The target was 5-carboxymethyl-2-hydroxymuconate isomerase from Hahella.

Target sequence: MPHLTLEYTSNLRGAADFQRLFNDIHTRMMSTGEFSLNDIKSRAYEATEYVIGDGDIGRSFVHLKVALLAGRSQEQKQLVGDLCLQALREAYQKELLSGDCQLCVELLDIHRENYFKALA

Starting minibinder sequence: MSPEQRALEEERAVAFRAYVATLAMSRDVDEEIEENGPTEETREALLMLMEIAEPLSERTQELTAELRQ

Here is the predicted structure of the unmutated complex.
Amino acid sequence: MPHLTLEYTSNLRGAADFQRLFNDIHTRMMSTGEFSLNDIKSRAYEATEYVIGDGDIGRSFVHLKVALLAGRSQEQKQLVGDLCLQALREAYQKELLSGDCQLCVELLDIHRENYFKALA
Amino acid sequence: MSPEQRALEEERAVAFRAYVATLAMSRDVDEEIEENGPTEETREALLMLMEIAEPLSERTQELTAELRQ
């Protein structure tokens, strides 16, 4: 059920290896004991059109949305968010330390009654 | 559960709890940066926490994979 959607500003193009990053995130999520590896689906999108604050061209961001089935406690969601943010910090360490990149993780609820899946 | 598997699970639990503690500390530093802006001190704190967290994360992941086999 987990769906991960990563958006990044185009000035970060090539800064991360998304295959390595998503496999790393999936492995970290497995350490919680809460997920089935085969259910975790991740994808990345580049924002070619973006503005941050006053439009300073040197700024960048990464925004990872992590959609999980509803019903988890805030503590469980916080753990997943912490694990994901750490993976982003490692993948974008150079950019983060420059002071011009923000790394953001957001947890979202999937309501089971609104989620449909087919598997054969 | 074999004594060997129980010992591995205990080691995993200790490593994971220590790892989670480093994440909580990193979150405290992130909150300081959000409130007061980054400083050389908060940068150094994040780098140190990343160094402490890395082996704990690696060990937790190794044991998680081993226990699944």
């Amino acid at each position: 059920m987990p769906h991960l959607t990563l958006e990044y500003t185009s000035n970060l193009r090539g800064a991360a290896d998304f295959q390595r990053l998503f496999n790393d995130i999936h492995t970290r999520m497995m350490s919680t004991g809460e997920f089935s590896l085969n259910d975790i689906k991740s994808r990345a999108y580049e924002a070619t059109e973006y503005v941050i604050g006053d439009g300073d061209i040197g700024r960048s961001f990464v925004h990872l949305k992590v959609a999980l089935l509803a019903g988890r406690s805030q503590e469980q969601k916080q753990l997943v968010g912490d694990l994901c943010l750490q993976a982003l910090r490692e993948a974008y360490q150079k950019e983060l330390l420059s002071g011009d990149c923000q790394l953001c993780v957001e947890l979202l609820d999937i309501h089971r009654e609104n989620y449909f899946k087919a598997l054969a | 559960m074999s004594p060997e598997q129980r010992a591995l699970e205990e080691e995993r639990a200790v490593a994971f709890r220590a790892y989670v503690a480093t994440l909580a500390m990193s979150r405290d530093v992130d909150e300081e940066i959000e409130e007061n802006g980054p400083t050389e001190e908060t940068r150094e704190a994040l780098l140190m926490l990343m160094e402490i967290a890395e082996p704990l994360s690696e060990r937790t992941q190794e044991l998680t994979a081993e226990l699944r086999q």

All structures and effects described here were computed, and none was measured experimentally.

The first design carried R68Q, near the end of binder helix 2, where the arginine had rested against target M30. The mutation was predicted to be tolerated, and the starting sequence remained the working design. The variant could not be placed confidently on the target, so the glutamine's contacts were unknown, but the arginine appeared to contribute little.

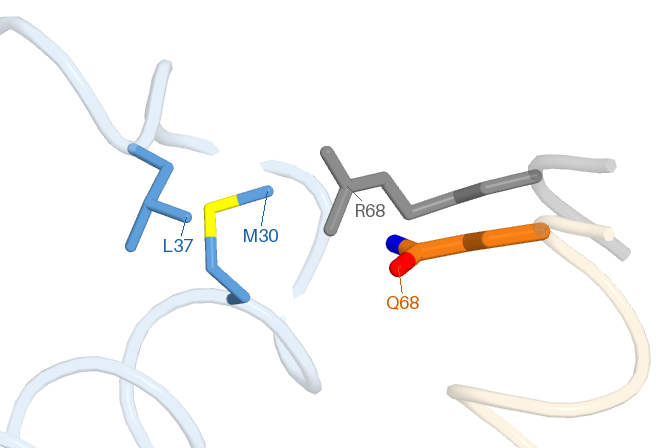
R68Q near target M30 and L37, with the old side chain in gray, the new one in orange and target residues in blue. Throughout, dashed lines are the polar contacts of just the one model drawn; a bond that most other predictions lack is treated as absent in the text.

The next design combined R12W in helix 1 with E58T in helix 2. R12 had hydrogen-bonded to the backbone of target S31, whereas E58 had no persistent target contact. The pair was predicted to be advantageous and was adopted into the working design. W12 only grazed S31, T58 made no lasting contact, and binder R43 lost its packing against target L97. These contacts did not explain the gain, and neither mutation could be credited separately.

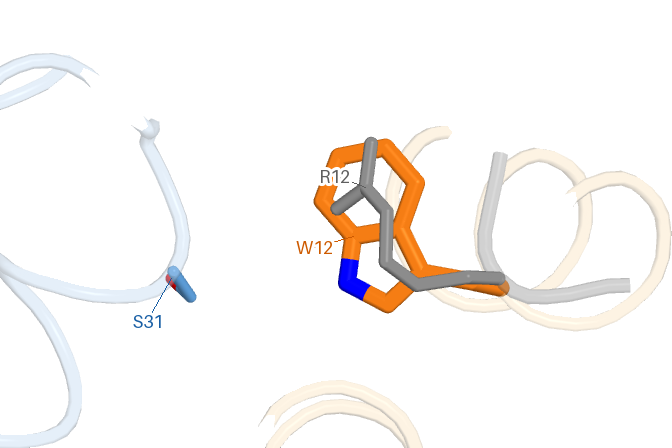
R12W beside target S31.

L23Y replaced a helix 1 leucine that had been nestled against target D82, L83 and Q86. This design was predicted to bind much more weakly and was discarded. No reliable pose emerged, but a rigid aromatic ring may have been too bulky for a site that accommodated leucine.

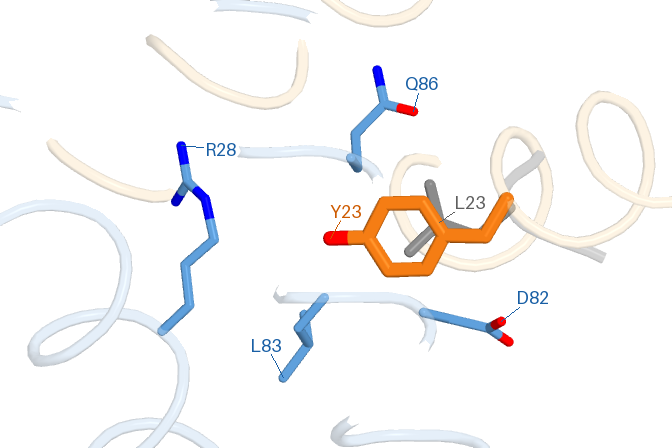
L23Y with target R28, D82, L83 and Q86.

R27I and D30E were introduced together in helix 1. R27 had lain against target Q78 and formed a salt bridge with D82, while binder D30 had formed one with target R89. The combination was predicted to be severely damaging and was not kept. Its binding geometry was uncertain. Isoleucine could not supply the positive charge, and the longer glutamate might have mispositioned the negative one, but the two effects were not separated.

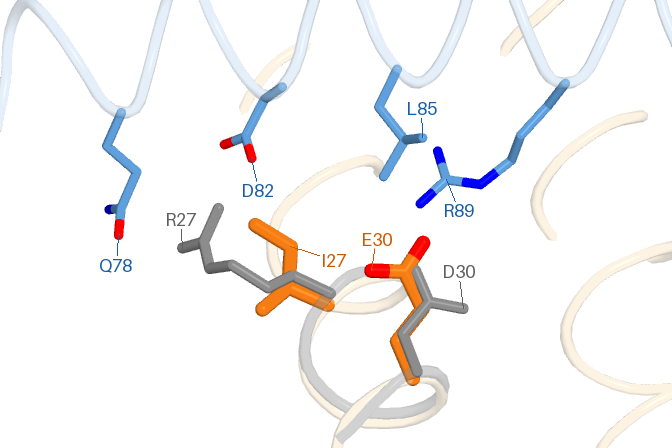
R27I and D30E overlaid on the earlier design's pose, with target Q78, D82, L85 and R89.

Another design paired F16R in helix 1 with R43V in helix 2. The phenylalanine had packed against target L79, and R43 had been in light contact with target L97. Binding was predicted to be worse, so both mutations were dropped. The complex was not modelled with confidence. A charge beside hydrophobic L79 was a plausible cost, although the shorter side chain at position 43 could also have contributed.

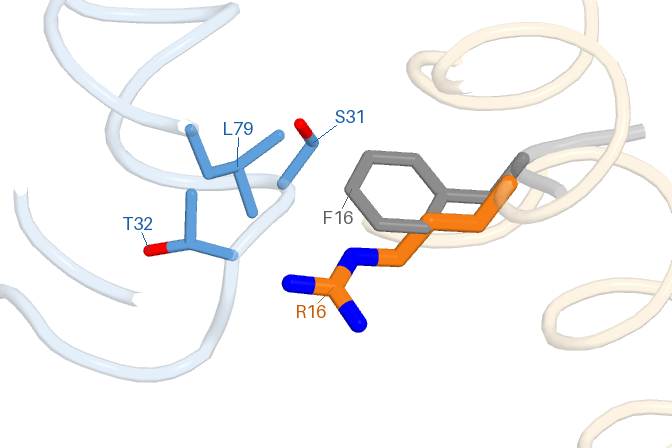
F16R with target S31, T32 and L79.

L23M exchanged the leucine contacting target D82, L83 and Q86 for another hydrophobic residue. It was predicted to bind more weakly, and leucine was retained. Again there was no dependable pose. Taken with the tyrosine result, this suggested that the site favored leucine's compact, branched shape and that hydrophobicity alone was insufficient.

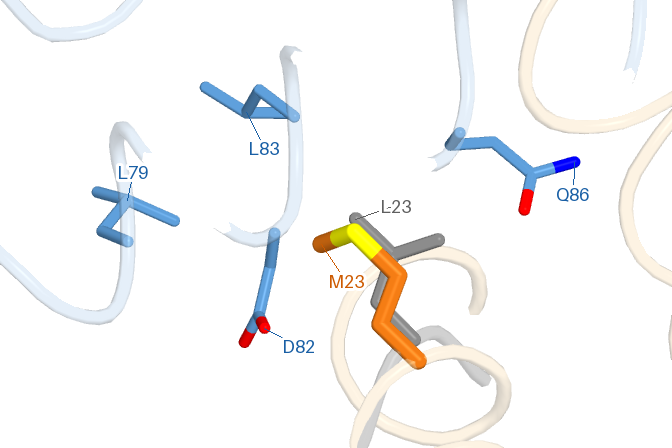
L23M with target L79, D82, L83 and Q86.

E4R reversed a charge near the start of helix 1, where the glutamate had no sustained contact with the target. Predicted binding was essentially unchanged, and the working design stayed as it was. The arginine also made no steady contact, which probably accounted for the tolerance, although packing between binder F16 and target L79 was lost in this model.

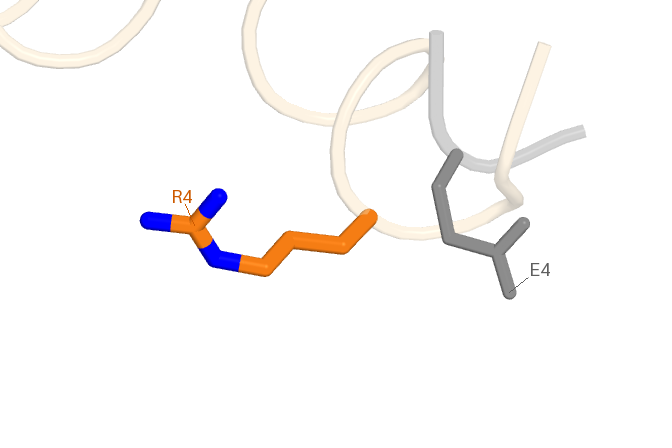
E4R, with no target residue close enough to be drawn.

R27Q changed the helix 1 arginine that had contacted target Q78 and paired with D82. Far weaker binding was predicted, and the mutation was set aside. Its contacts could not be assigned reliably. Glutamine is polar but neutral, so this result, like that of the design containing R27I, pointed to a need for positive charge opposite D82.

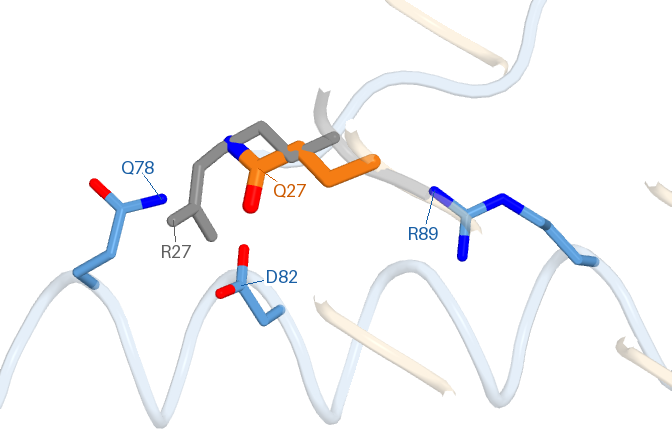
R27Q with target Q78, D82 and R89.

In helix 2, L47A shortened a leucine that had leaned on target L97. The mutation was predicted to be tolerated but was not carried forward. Alanine still packed against L97, suggesting that a small nonpolar side chain sufficed here.

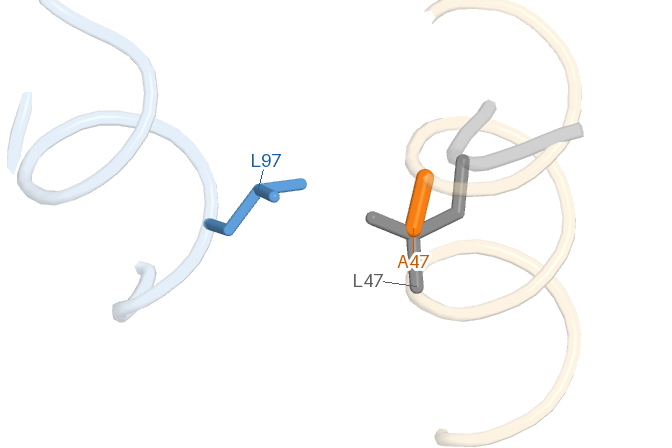
L47A beside target L97.

T64F placed an aromatic ring toward the end of helix 2, where threonine had contacted target S31. This design was predicted to bind more tightly and became the working design. The phenylalanine kept the S31 contact and also reached target M30. The gain probably came from covering more nonpolar surface, since methionine is a good packing partner for aromatic rings.

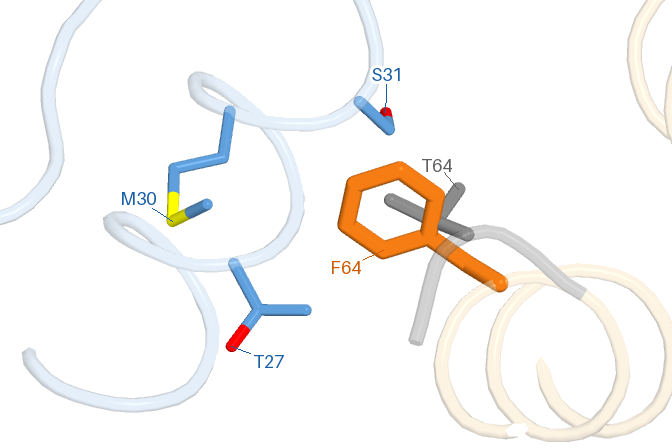
T64F with target T27, M30 and S31.

S57N enlarged a helix 2 serine that had only brushed target R28 and E90. The design was predicted to bind worse and was not adopted. Asparagine made similarly marginal contact with both residues. The contacts gave no clear explanation, though the larger amide may have fitted poorly between these charged side chains.

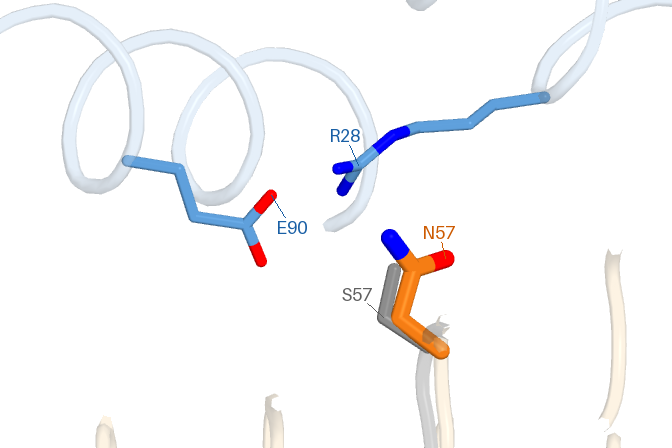
S57N with target R28 and E90.

E54S removed a helix 2 glutamate that had made no consistent contact with the target. The mutation was predicted to be damaging, and glutamate was kept. Serine likewise had no steady partner, while binder S57 gained a hydrogen bond to target R28. Direct contacts thus did not account for the loss. Glutamate might have helped through longer-range electrostatics or its greater helix propensity.

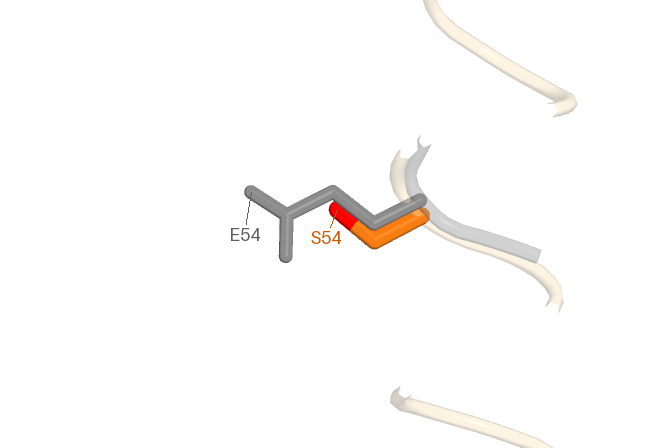
E54S, with no target residue near enough to be shown.

E54S was then combined with Q61V, also in helix 2. In the working design, E54 had no regular target partner and Q61 hydrogen-bonded to target D24. The pair was predicted to bind more weakly and was discarded. S54 just reached target E90, V61 packed against target T27 and S31, and binder F64 gained contact with target G33. Binder V20, however, lost its packing on target L79. The new contacts apparently did not offset those lost, including the D24 hydrogen bond.

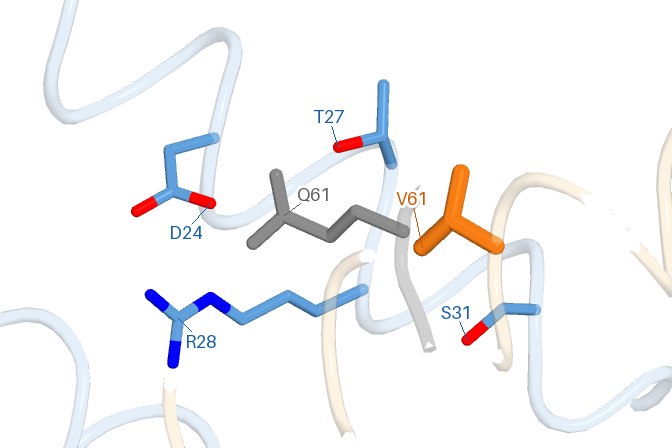
Q61V, from the design also carrying E54S, with target D24, T27, R28 and S31.

Q61V was also examined alone, again replacing the glutamine bonded to target D24. It was predicted to be strongly damaging and was not retained. Valine rested on target T27, and the contact between binder V20 and target L79 was again absent. Both valine designs were consistent with a need for a hydrogen-bond donor facing D24. Why the loss was milder alongside E54S, itself unfavorable, was unclear, though valine had packed more broadly in that design.

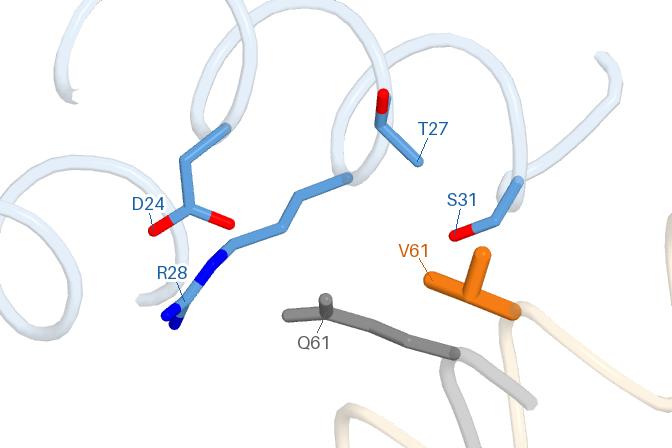
Q61V alone, with target D24, T27, R28 and S31.

D30L substituted leucine for the helix 1 aspartate that had formed a salt bridge with target R89. Worse binding was predicted, leaving the working design unchanged. Leucine made only glancing contact with target L85, and binder R43 lost its hydrogen bond to the backbone of target L97. So little nonpolar contact was probably a poor exchange for a charge pair.

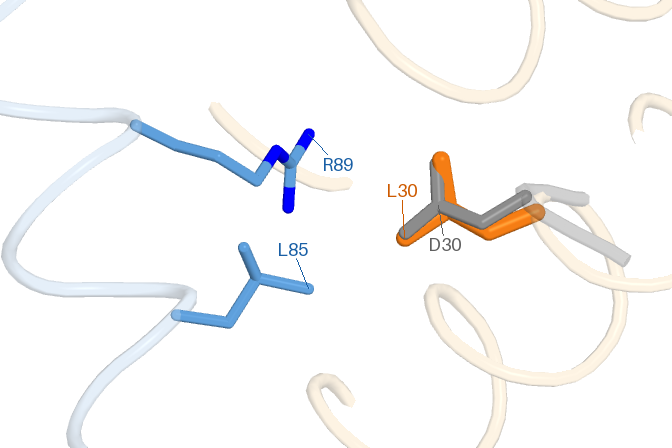
D30L with target L85 and R89.

Y19L replaced a helix 1 tyrosine that had hydrogen-bonded to target R28 and packed against L83 and Q86. This design was predicted to bind much more tightly and was taken forward as the working design. Leucine itself touched R28 and L83 only lightly, but binder F16 gained packing on L83, and binder S57 formed hydrogen bonds with both R28 and target E90. Removing the bulky ring may have let neighboring residues settle against the target and freed R28 for another partner.

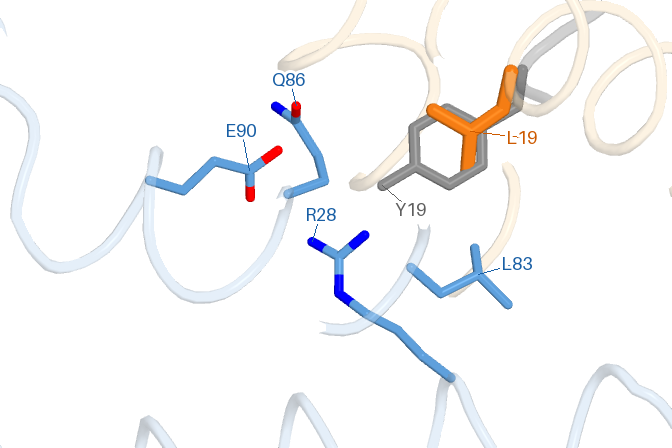
Y19L with target R28, L83, Q86 and E90.

L23Q in helix 1 was combined with F64H in helix 2. L23 had sat against target D82, L83 and Q86, and F64 against target M30 and S31. The design was predicted to bind far worse, and neither mutation was kept. No trustworthy pose was obtained. Both mutations put polar groups at hydrophobic packing positions, a likely cause of the loss, but their individual shares were unknown.

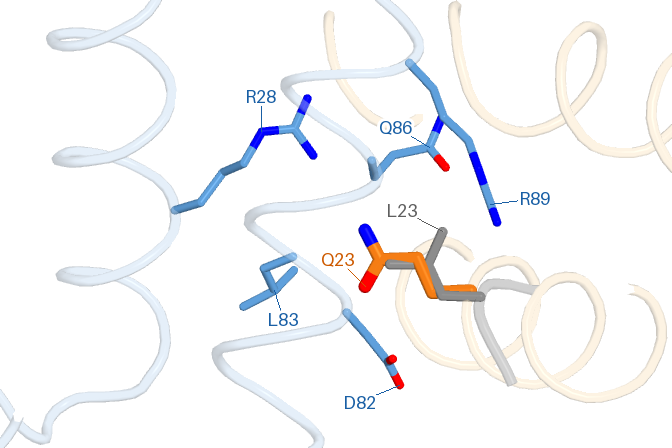
L23Q with target R28, D82, L83, Q86 and R89.

S57N was revisited in the design containing L19, where the serine now hydrogen-bonded to target R28 and E90. The mutation was predicted to be highly damaging, and serine was retained. Asparagine lay against R28 but made neither bond, although binder A53 gained contact with target Q86 and binder Q61 with target T27. Asparagine was thus unfavorable in both backgrounds, and probably cost more here because the serine had hydrogen bonds to lose.

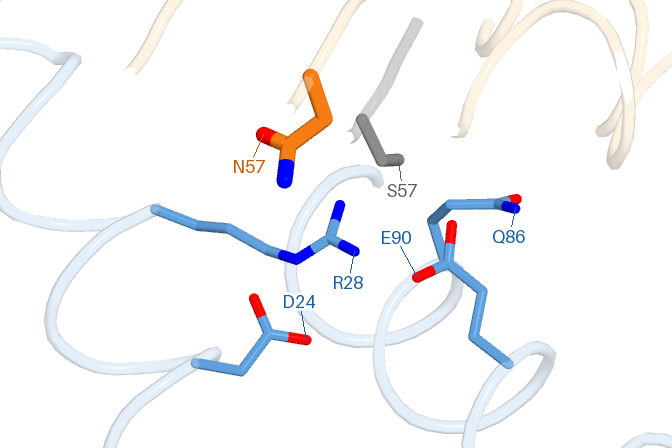
S57N in the design containing L19, with target D24, R28, Q86 and E90.

The best design overall carried R12W, Y19L, E58T and T64F. It had a confidently modelled interface and was predicted to bind much more tightly than the starting minibinder.

Final sequence: MSPEQRALEEEWAVAFRALVATLAMSRDVDEEIEENGPTEETREALLMLMEIAEPLSTRTQELFAELRQ

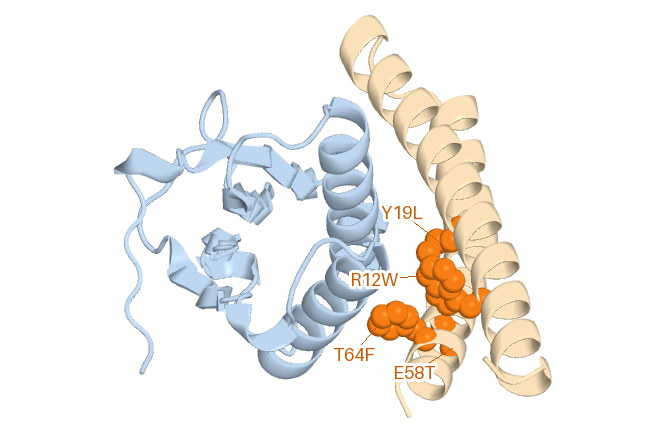
The final complex, with the target in pale blue, the binder in pale orange and side chains that differ from the start as orange spheres.

Overall, the predictions favored hydrophobic packing by both binder helices, supported by specific polar pairs. On helix 1, F16, V20 and L23 covered the target surface formed by L79, D82, L83 and Q86. Leucine was preferred at position 23, and also over the bulkier tyrosine at position 19. The same helix was best served by arginine at 27 opposite target D82 and aspartate at 30 opposite target R89.

On helix 2, the predictions favored a small hydroxyl side chain at 57 between target R28 and E90, glutamine at 61 for target D24, and phenylalanine at 64 against target M30 and S31. Glutamate was preferred at 54 despite lacking a steady contact. Binder R43, L47 and M50 completed the interface around target R89, Q93, L96 and L97, while W12 and T58 were supported only as a pair. Positions 4, 47 and 68 accepted the substitutions tried. The changes to avoid, according to the predictions, were neutralizing either salt bridge, replacing L23, enlarging S57, removing the hydrogen-bond donor at 61 and, less certainly, placing polar or charged residues at 16 or 64.